# Fitting a helical minibinder to a Lentzea TrkA-N domain

An exposed helix poses a problem of shape and solvation: a partner must cover its hydrophobic side chains without stranding nearby charges away from water. This site, on a TrkA-N domain-containing protein from Lentzea, presented such a helix, with glutamates at the edges of a nonpolar face.

Target sequence: MTDHILVIGYGDTGRCAVNAVLAAQPDARLTVLDIDLFAVVEAMANGASAILGDGRDRCALDEAAIDAADRVIVAVPDDLAAFLITRAVRPYNPDAVIVVVIREAENHALFLSSDATSVHIRHPDELT

Starting binder, 64 residues: NPMTWEEFMELQGNIDDFLQFILDNPDATDKEIAAKAMEYFQDMSVEKRQIFARSFREFMERNQ

Structure prediction before any mutation:
């Protein structure tokens, strides 16, 4: 009944994604996954559940309940890491809507063979 | 709206206790530190939590 949304990466992009989810779907179960302790503490401070871990790591994805996620937003600032996370996530949840936000347009080609549902290019002053 | 002096002093006390926990537990994992922060957040407004989180980051940056 309630959507489960996982945001991987809580930098500027991830923060915007979390705020958009909270505004549009206030009843959604929202989890943040980030490798950085300060990001995790900041996400918890803003009202999200947060897991400290690497989005490529099986144990971290299990802790974030990846198998139950309806939507996964990959918002890490490194586009290669985003690609590797996307590849790590899809085997655990074949039905999830996987949205990837990338920073460099030239890296879009990395995702041509990925199982991401959509890939968006983030500009500094724009939300996709 | 504005935080009272009593609320400010309580927040500062909670921040100091948390930072002292970090100093007293040099072997604490990052997961343990995050869990400890969550203990304080349960009774805090978003504004207070954000001040707490910023104070934590600043402390760790100065002590690196």
């Amino acid at each position: 009944m309630t959507d489960h949304i996982l945001v991987i990466g809580y930098g500027d992009t991830g923060r915007c994604a979390v705020n958009a989810v909270l505004a549009a779907q206030p009843d959604a179960r929202l989890t943040v996954l980030d490798i950085d302790l300060f990001a995790v503490v900041e996400a918890m401070a803003n009202g999200a559940s947060a897991i400290l871990g690497d989005g490529r790591d099986r144990c971290a994805l299990d802790e974030a309940a990846i198998d139950a996620a309806d939507r996964v937003i990959v918002a890490v600032p490194d586009d290669l890491a985003a690609f590797l996370i996307t590849r790590a996530v899809r085997p655990y949840n074949p039905d999830a809507v996987i949205v990837v936000v990338i920073r460099e347009a030239e890296n879009h080609a990395l995702f041509l063979s990925s199982d991401a549902t959509s890939v968006h290019i983030r500009h500094p002053d724009e939300l996709t | 709206n504005p935080m009272t002096w009593e609320e400010f002093m309580e927040l500062q006390g909670n921040i100091d206790d948390f930072l002292q926990f970090i100093l007293d537990n040099p072997d604490a994992t990052d997961k343990e530190i995050a869990a400890k922060a969550m203990e304080y957040f349960q009774d805090m407004s978003v504004e207070k939590r954000q001040i707490f989180a910023r104070s934590f980051r600043e402390f760790m940056e100065r002590n690196q």

The binder's second and third helices lay against target Leu37, Phe38, Val41, Met44 and Ala45, with salt bridges to target Glu42 and Glu63. In each round a script edited the reference, meaning the best binder so far. All structures and binding outcomes here were predicted by computation, and none was measured.

## Round 1: tryptophan 5 to glutamate, alanine 34 to valine

Binder Trp5, in the first helix, had no lasting target contact, while Ala34, in the second, grazed target Leu37, Val40 and Met44. Predicted affinity was about the same, and the reference stood. The valine rested against target Val40 and Met44 and the glutamate found no partner, so closer packing brought the pair no net gain.

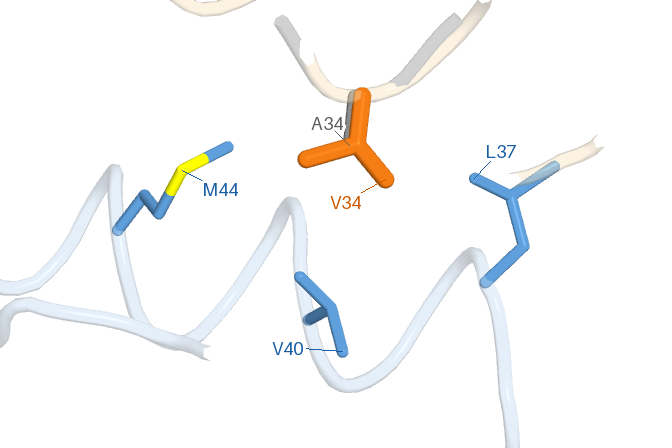
Alanine 34 to valine beside target Leu37, Val40 and Met44, with the old side chain gray, the new one orange and target residues blue. These views use one predicted model apiece and draw its polar contacts as dashes; the description keeps to bonds found in a majority of the models.

## Round 2: valine 46 to isoleucine, glutamine 50 to lysine

Both original residues, in the binder's third helix, brushed target Ala45 and Asn46. The edits left predicted affinity essentially unchanged and were not kept. Isoleucine also reached target Gly47, but contact at both positions remained light.

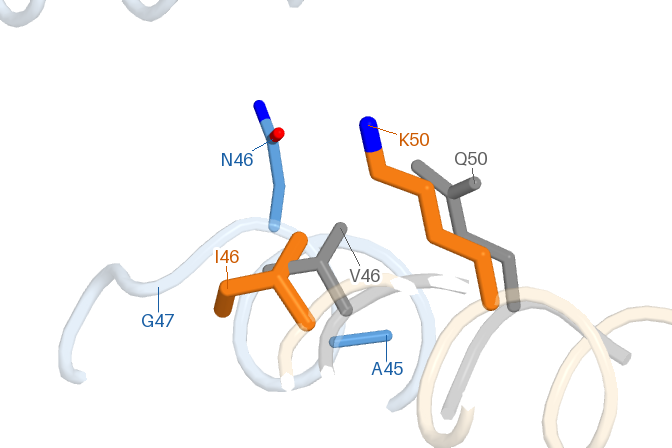
Valine 46 to isoleucine and glutamine 50 to lysine, near target Ala45, Asn46 and Gly47.

## Round 3: aspartate 30 to serine, lysine 31 to arginine, glutamine 50 to lysine, alanine 53 to methionine

Binder Asp30 lay against target Leu37, and binder Lys31 met target Leu52 and formed a salt bridge with Glu63. Binder Gln50 skimmed target Ala45 and Asn46, while binder Ala53 abutted target Glu42. Predicted affinity was far lower, and no reliable binding arrangement emerged. Methionine may have crowded a space suited to alanine, though no edit was isolated.

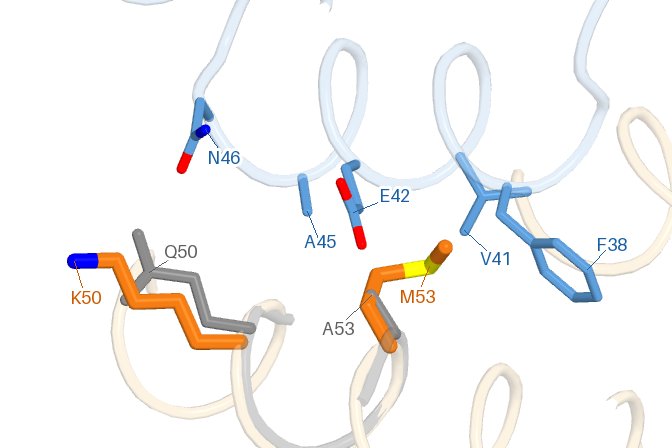
Alanine 53 to methionine and glutamine 50 to lysine, overlaid on the reference pose near target Glu42, Ala45 and Asn46.

## Round 4: lysine 31 to histidine

Binder Lys31 reached from the second helix to target Leu52 and Glu63. Replacing it was expected to hurt. Histidine kept the contact with target Leu52 and hydrogen-bonded to its backbone, but the salt bridge disappeared. A shorter, mostly neutral side chain probably made a poor partner for the carboxylate.

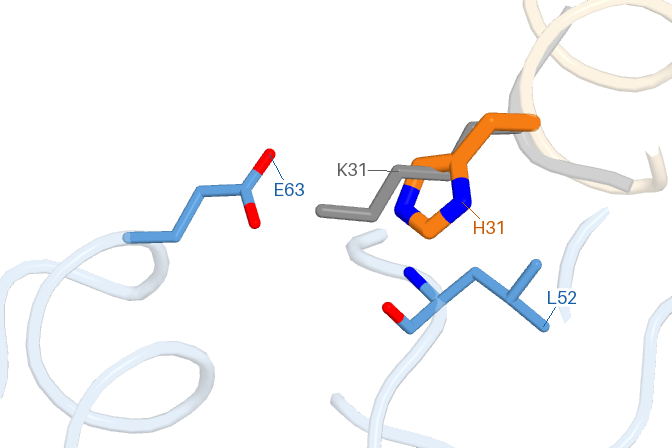
Lysine 31 to histidine, with target Leu52 and Glu63.

## Round 5: valine 46 to methionine, arginine 49 to glutamine, phenylalanine 56 to tyrosine, arginine 57 to tyrosine

Along the binder's third helix, Val46 grazed target Ala45 and Asn46, and binder Arg49 rested on that alanine. Binder Phe56 covered target Leu37, Phe38 and Val41, while binder Arg57 met target Phe38 and paired with Glu42. Together the edits were expected to hurt severely, and the binder could not be placed with confidence. Losing a charge pair or burying a hydroxyl could each have contributed.

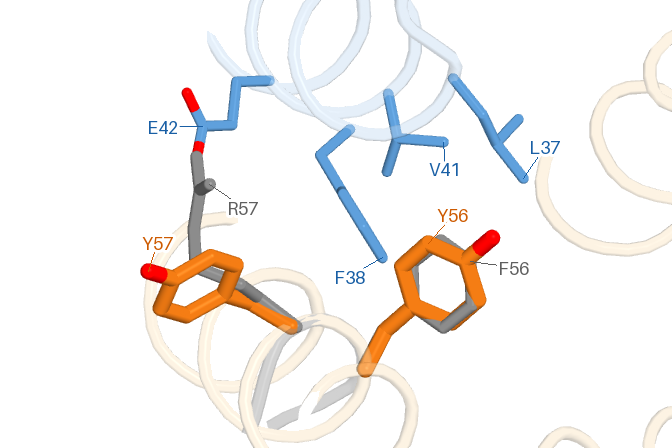
Phenylalanine 56 and arginine 57 each to tyrosine, overlaid on the reference pose near target Leu37, Phe38, Val41 and Glu42.

## Round 6: aspartate 30 to glutamate, aspartate 43 to serine, valine 46 to leucine, phenylalanine 56 to leucine

Binder Asp30 and Phe56 shared target Leu37, with the ring also covering target Phe38 and Val41. Binder Val46 brushed target Ala45 and Asn46, and binder Asp43 had no steady partner. Predicted affinity came out lower.

In the binder, Glu30 kept its contact, Ser43 stayed free, Leu46 edged toward target Gly47, and Gln50 settled on target Ala45. Binder Leu56, however, lost target Leu37. Thinner hydrophobic coverage was a plausible but unisolated cause.

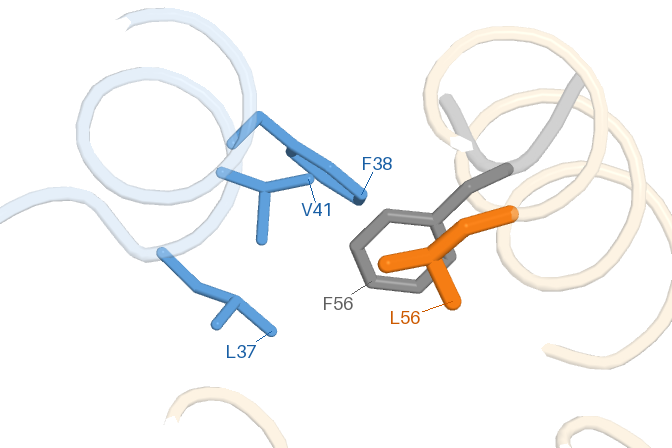
Phenylalanine 56 to leucine, with target Leu37, Phe38 and Val41.

## Round 7: glutamate 32 to aspartate, alanine 37 to isoleucine

In the binder's second helix, Glu32 made no persistent contact and Ala37 only just reached target Val41. Predicted affinity was higher, and this variant replaced the starting design as the reference. Isoleucine fitted against target Val41 and Met44, probably burying nonpolar surface that a methyl group could not cover. Binder Asp32 remained unengaged, and Lys31 lost its packing against target Leu52.

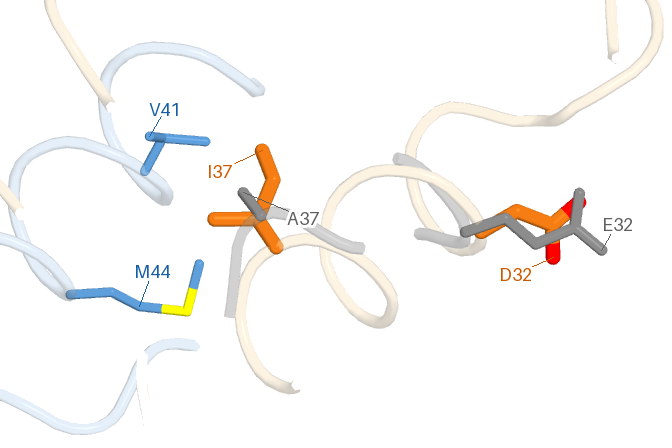
Alanine 37 to isoleucine and glutamate 32 to aspartate, with target Val41 and Met44.

## Round 8: isoleucine 37 to alanine

Binder Ile37 spanned target Val41 and Met44. Reverting it alone lowered predicted affinity, so isoleucine stayed. Alanine again merely grazed target Val41, and renewed packing of binder Lys31 and Ala53 on target Leu52 and Glu42, respectively, did not compensate. This pointed to isoleucine as the source of the preceding gain.

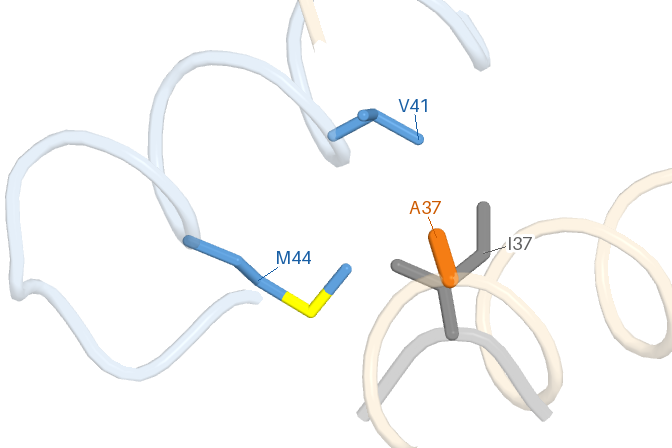
Isoleucine 37 to alanine, beside target Val41 and Met44.

## Round 9: phenylalanine 41 to aspartate

Binder Phe41, in the second helix, covered target Met44 and Ala45. The edit was expected to hurt greatly, and it left no dependable model of the complex. A small carboxylate would probably forfeit the ring's packing and be costly to strip of water.

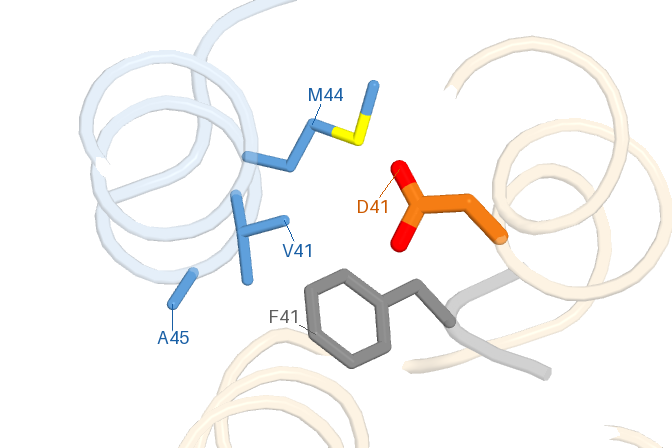
Phenylalanine 41 to aspartate, with target Val41, Met44 and Ala45.

## Round 10: isoleucine 37 to lysine, arginine 49 to glutamine

Binder Ile37 sat on target Val41 and Met44, while binder Arg49 touched target Ala45 and hydrogen-bonded to the Met44 backbone. Predicted affinity was much lower, with the binder's placement uncertain. Lysine may have brought charge onto a nonpolar patch, and glutamine may have been too short for the hydrogen bond.

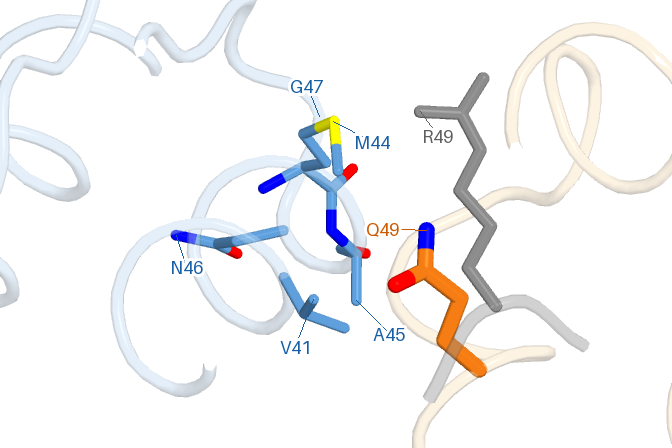
Arginine 49 to glutamine, overlaid on the reference pose near target Met44, Ala45 and Asn46.

## Round 11: phenylalanine 41 to tryptophan

The ring of binder Phe41 lay over target Met44 and Ala45. Enlarging it sharply lowered predicted affinity, and no trustworthy contacts could be assigned. Since aspartate had also fared badly, the position seemed to require both hydrophobicity and a particular size.

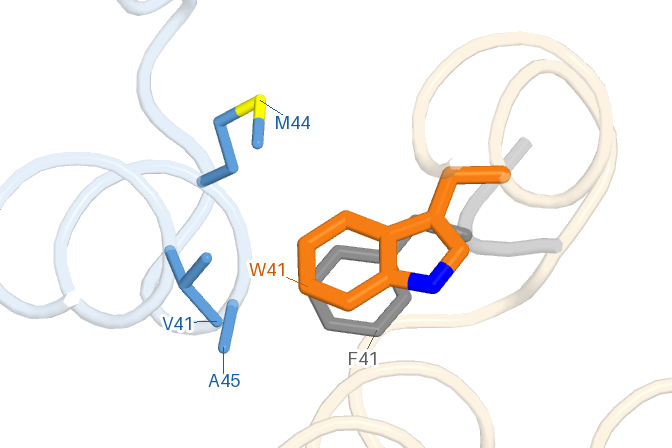
Phenylalanine 41 to tryptophan, with target Val41, Met44 and Ala45.

## Round 12: aspartate 30 to methionine, lysine 31 to tyrosine

Binder Asp30 touched target Leu37, while binder Lys31 now hydrogen-bonded to the target's Leu52 backbone and still paired with Glu63. These edits were expected to hurt badly, and the binding geometry was unresolved. Loss of the salt bridge would fit the histidine result, although methionine could also have mattered.

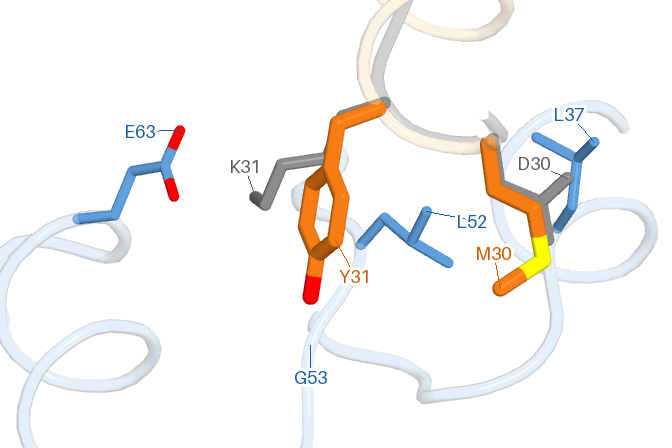
Lysine 31 to tyrosine and aspartate 30 to methionine, near target Leu37, Leu52 and Glu63.

## Round 13: valine 46 to isoleucine

Binder Val46 made glancing contact with target Ala45 and Asn46. The edit was expected to help, and it entered the reference. The extra carbon extended that light contact to Gly47, just beyond the target helix, perhaps improving coverage of the rim. Round 2 had shown no gain, but it used an earlier reference and also changed binder Gln50.

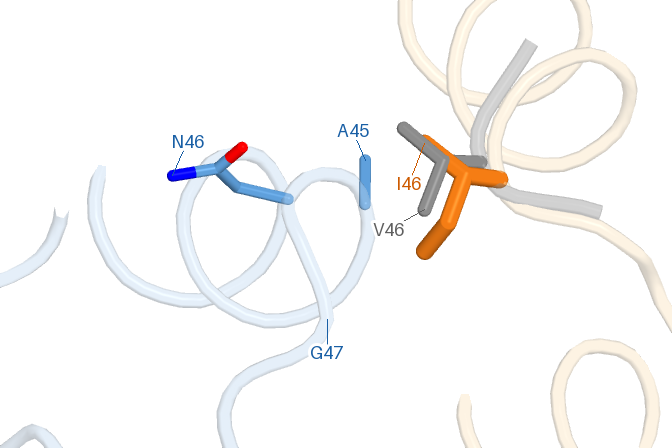
Valine 46 to isoleucine, beside target Ala45, Asn46 and Gly47.

## Round 14: aspartate 30 to asparagine, alanine 34 to valine

Binder Asp30 rested on target Leu37, and binder Ala34 skimmed target Leu37, Val40 and Met44. Predicted affinity held about level, so neither edit was retained. Asparagine preserved the leucine contact, suggesting that charge was dispensable there. Valine again met target Val40 and Met44 without evident benefit.

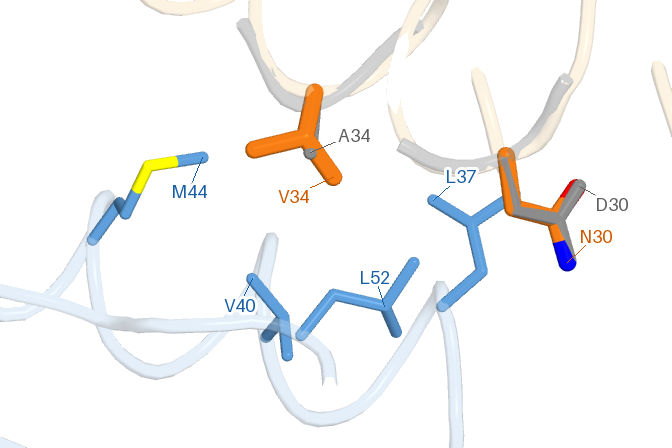
Alanine 34 to valine and aspartate 30 to asparagine, with target Leu37, Val40 and Met44.

## Round 15: isoleucine 46 to threonine

Binder Ile46 brushed target Ala45, Asn46 and Gly47. With threonine, predicted affinity was lower, and only a faint contact with target Ala45 survived. The smaller, more polar side chain probably covered the rim less well.

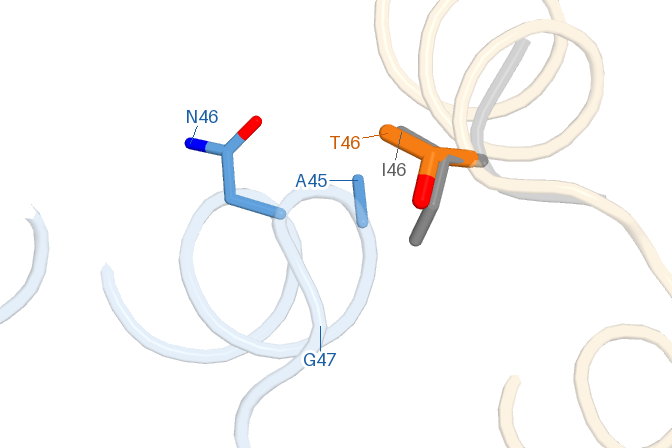
Isoleucine 46 to threonine, near target Ala45, Asn46 and Gly47.

## Round 16: phenylalanine 21 to tryptophan, alanine 34 to valine, methionine 38 to tryptophan, serine 45 to threonine

Binder Met38 lay against target Met44, and binder Ala34 grazed target Leu37, Val40 and Met44. The binder's first-helix Phe21 and loop Ser45 had no steady target partners. The combination gave higher predicted affinity and became the reference.

Binder Trp38 and Val34 both met target Met44, with the valine also engaging target Val40, while the other new residues remained unengaged. Fuller burial of the methionine may have helped, but no single edit could be credited.

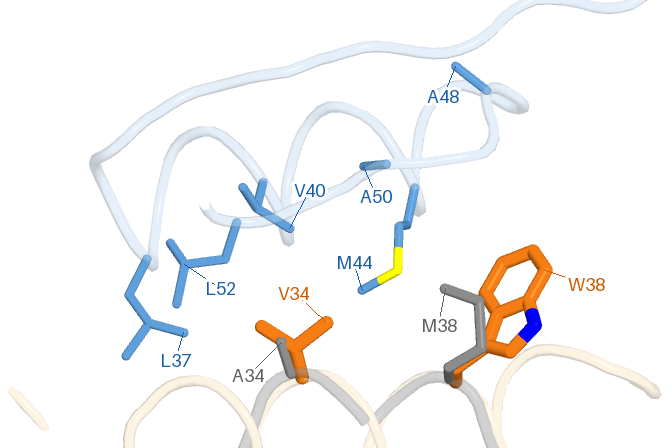
Alanine 34 to valine and methionine 38 to tryptophan, with target Leu37, Val40, Met44 and Ala48.

## Round 17: aspartate 30 to leucine, tryptophan 38 to aspartate, phenylalanine 41 to tryptophan, glutamine 50 to phenylalanine

Binder Asp30 contacted target Leu37, while binder Trp38, Phe41 and Gln50 together covered target Met44 and Ala45. Predicted affinity was far lower, no convincing complex emerged, and the edits were discarded. Tryptophan at binder position 41 had already been damaging alone, and a carboxylate beside target Met44 may have added to the cost.

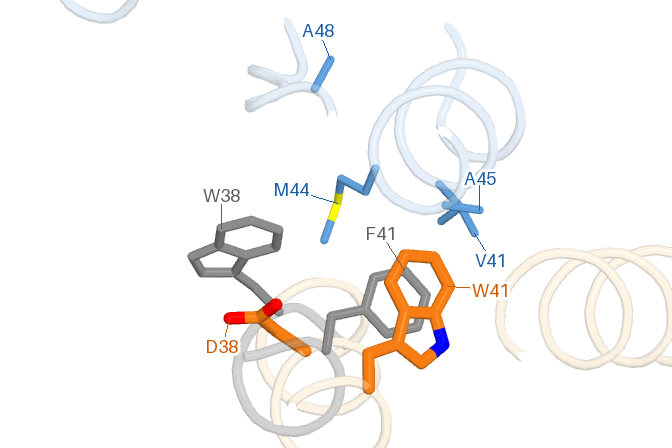
Phenylalanine 41 to tryptophan and tryptophan 38 to aspartate, near target Val41, Met44 and Ala45.

## The resulting binder and the site's preferences

The round 16 design was best overall, with predicted affinity far higher than at the start and a confidently modelled interface. It carried Asp32 and Ile37 from round 7, Ile46 from round 13, and Trp21, Val34, Trp38 and Thr45 from round 16.

Final sequence: NPMTWEEFMELQGNIDDFLQWILDNPDATDKDIVAKIWEYFQDMTIEKRQIFARSFREFMERNQ

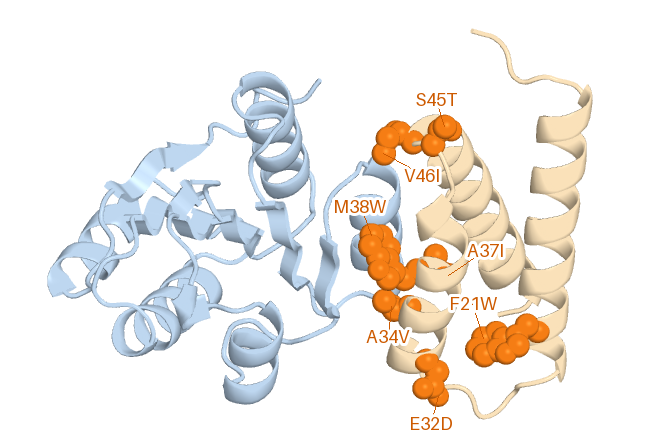
The final complex, with the target pale blue, the binder pale orange and side chains that differ from the start as orange spheres.

The predictions favored fitted hydrophobic coverage of target Val41, Met44 and Ala45, supplied by binder Ile37 and Phe41, with Ile46 at the rim. Binder Val34 and Trp38 around target Met44, and binder Phe56 over target Leu37, Phe38 and Val41, had support only from combined edits. At the edges, the favored binder kept long, positive side chains: Lys31 for target Glu63 and, on less direct evidence, Arg57 for target Glu42 and Arg49 for the target's Met44 backbone.

The predictions argued against shrinking binder Ile37 or Ile46, giving up the Lys31 salt bridge, placing charge on the nonpolar face, or enlarging Phe41 to tryptophan.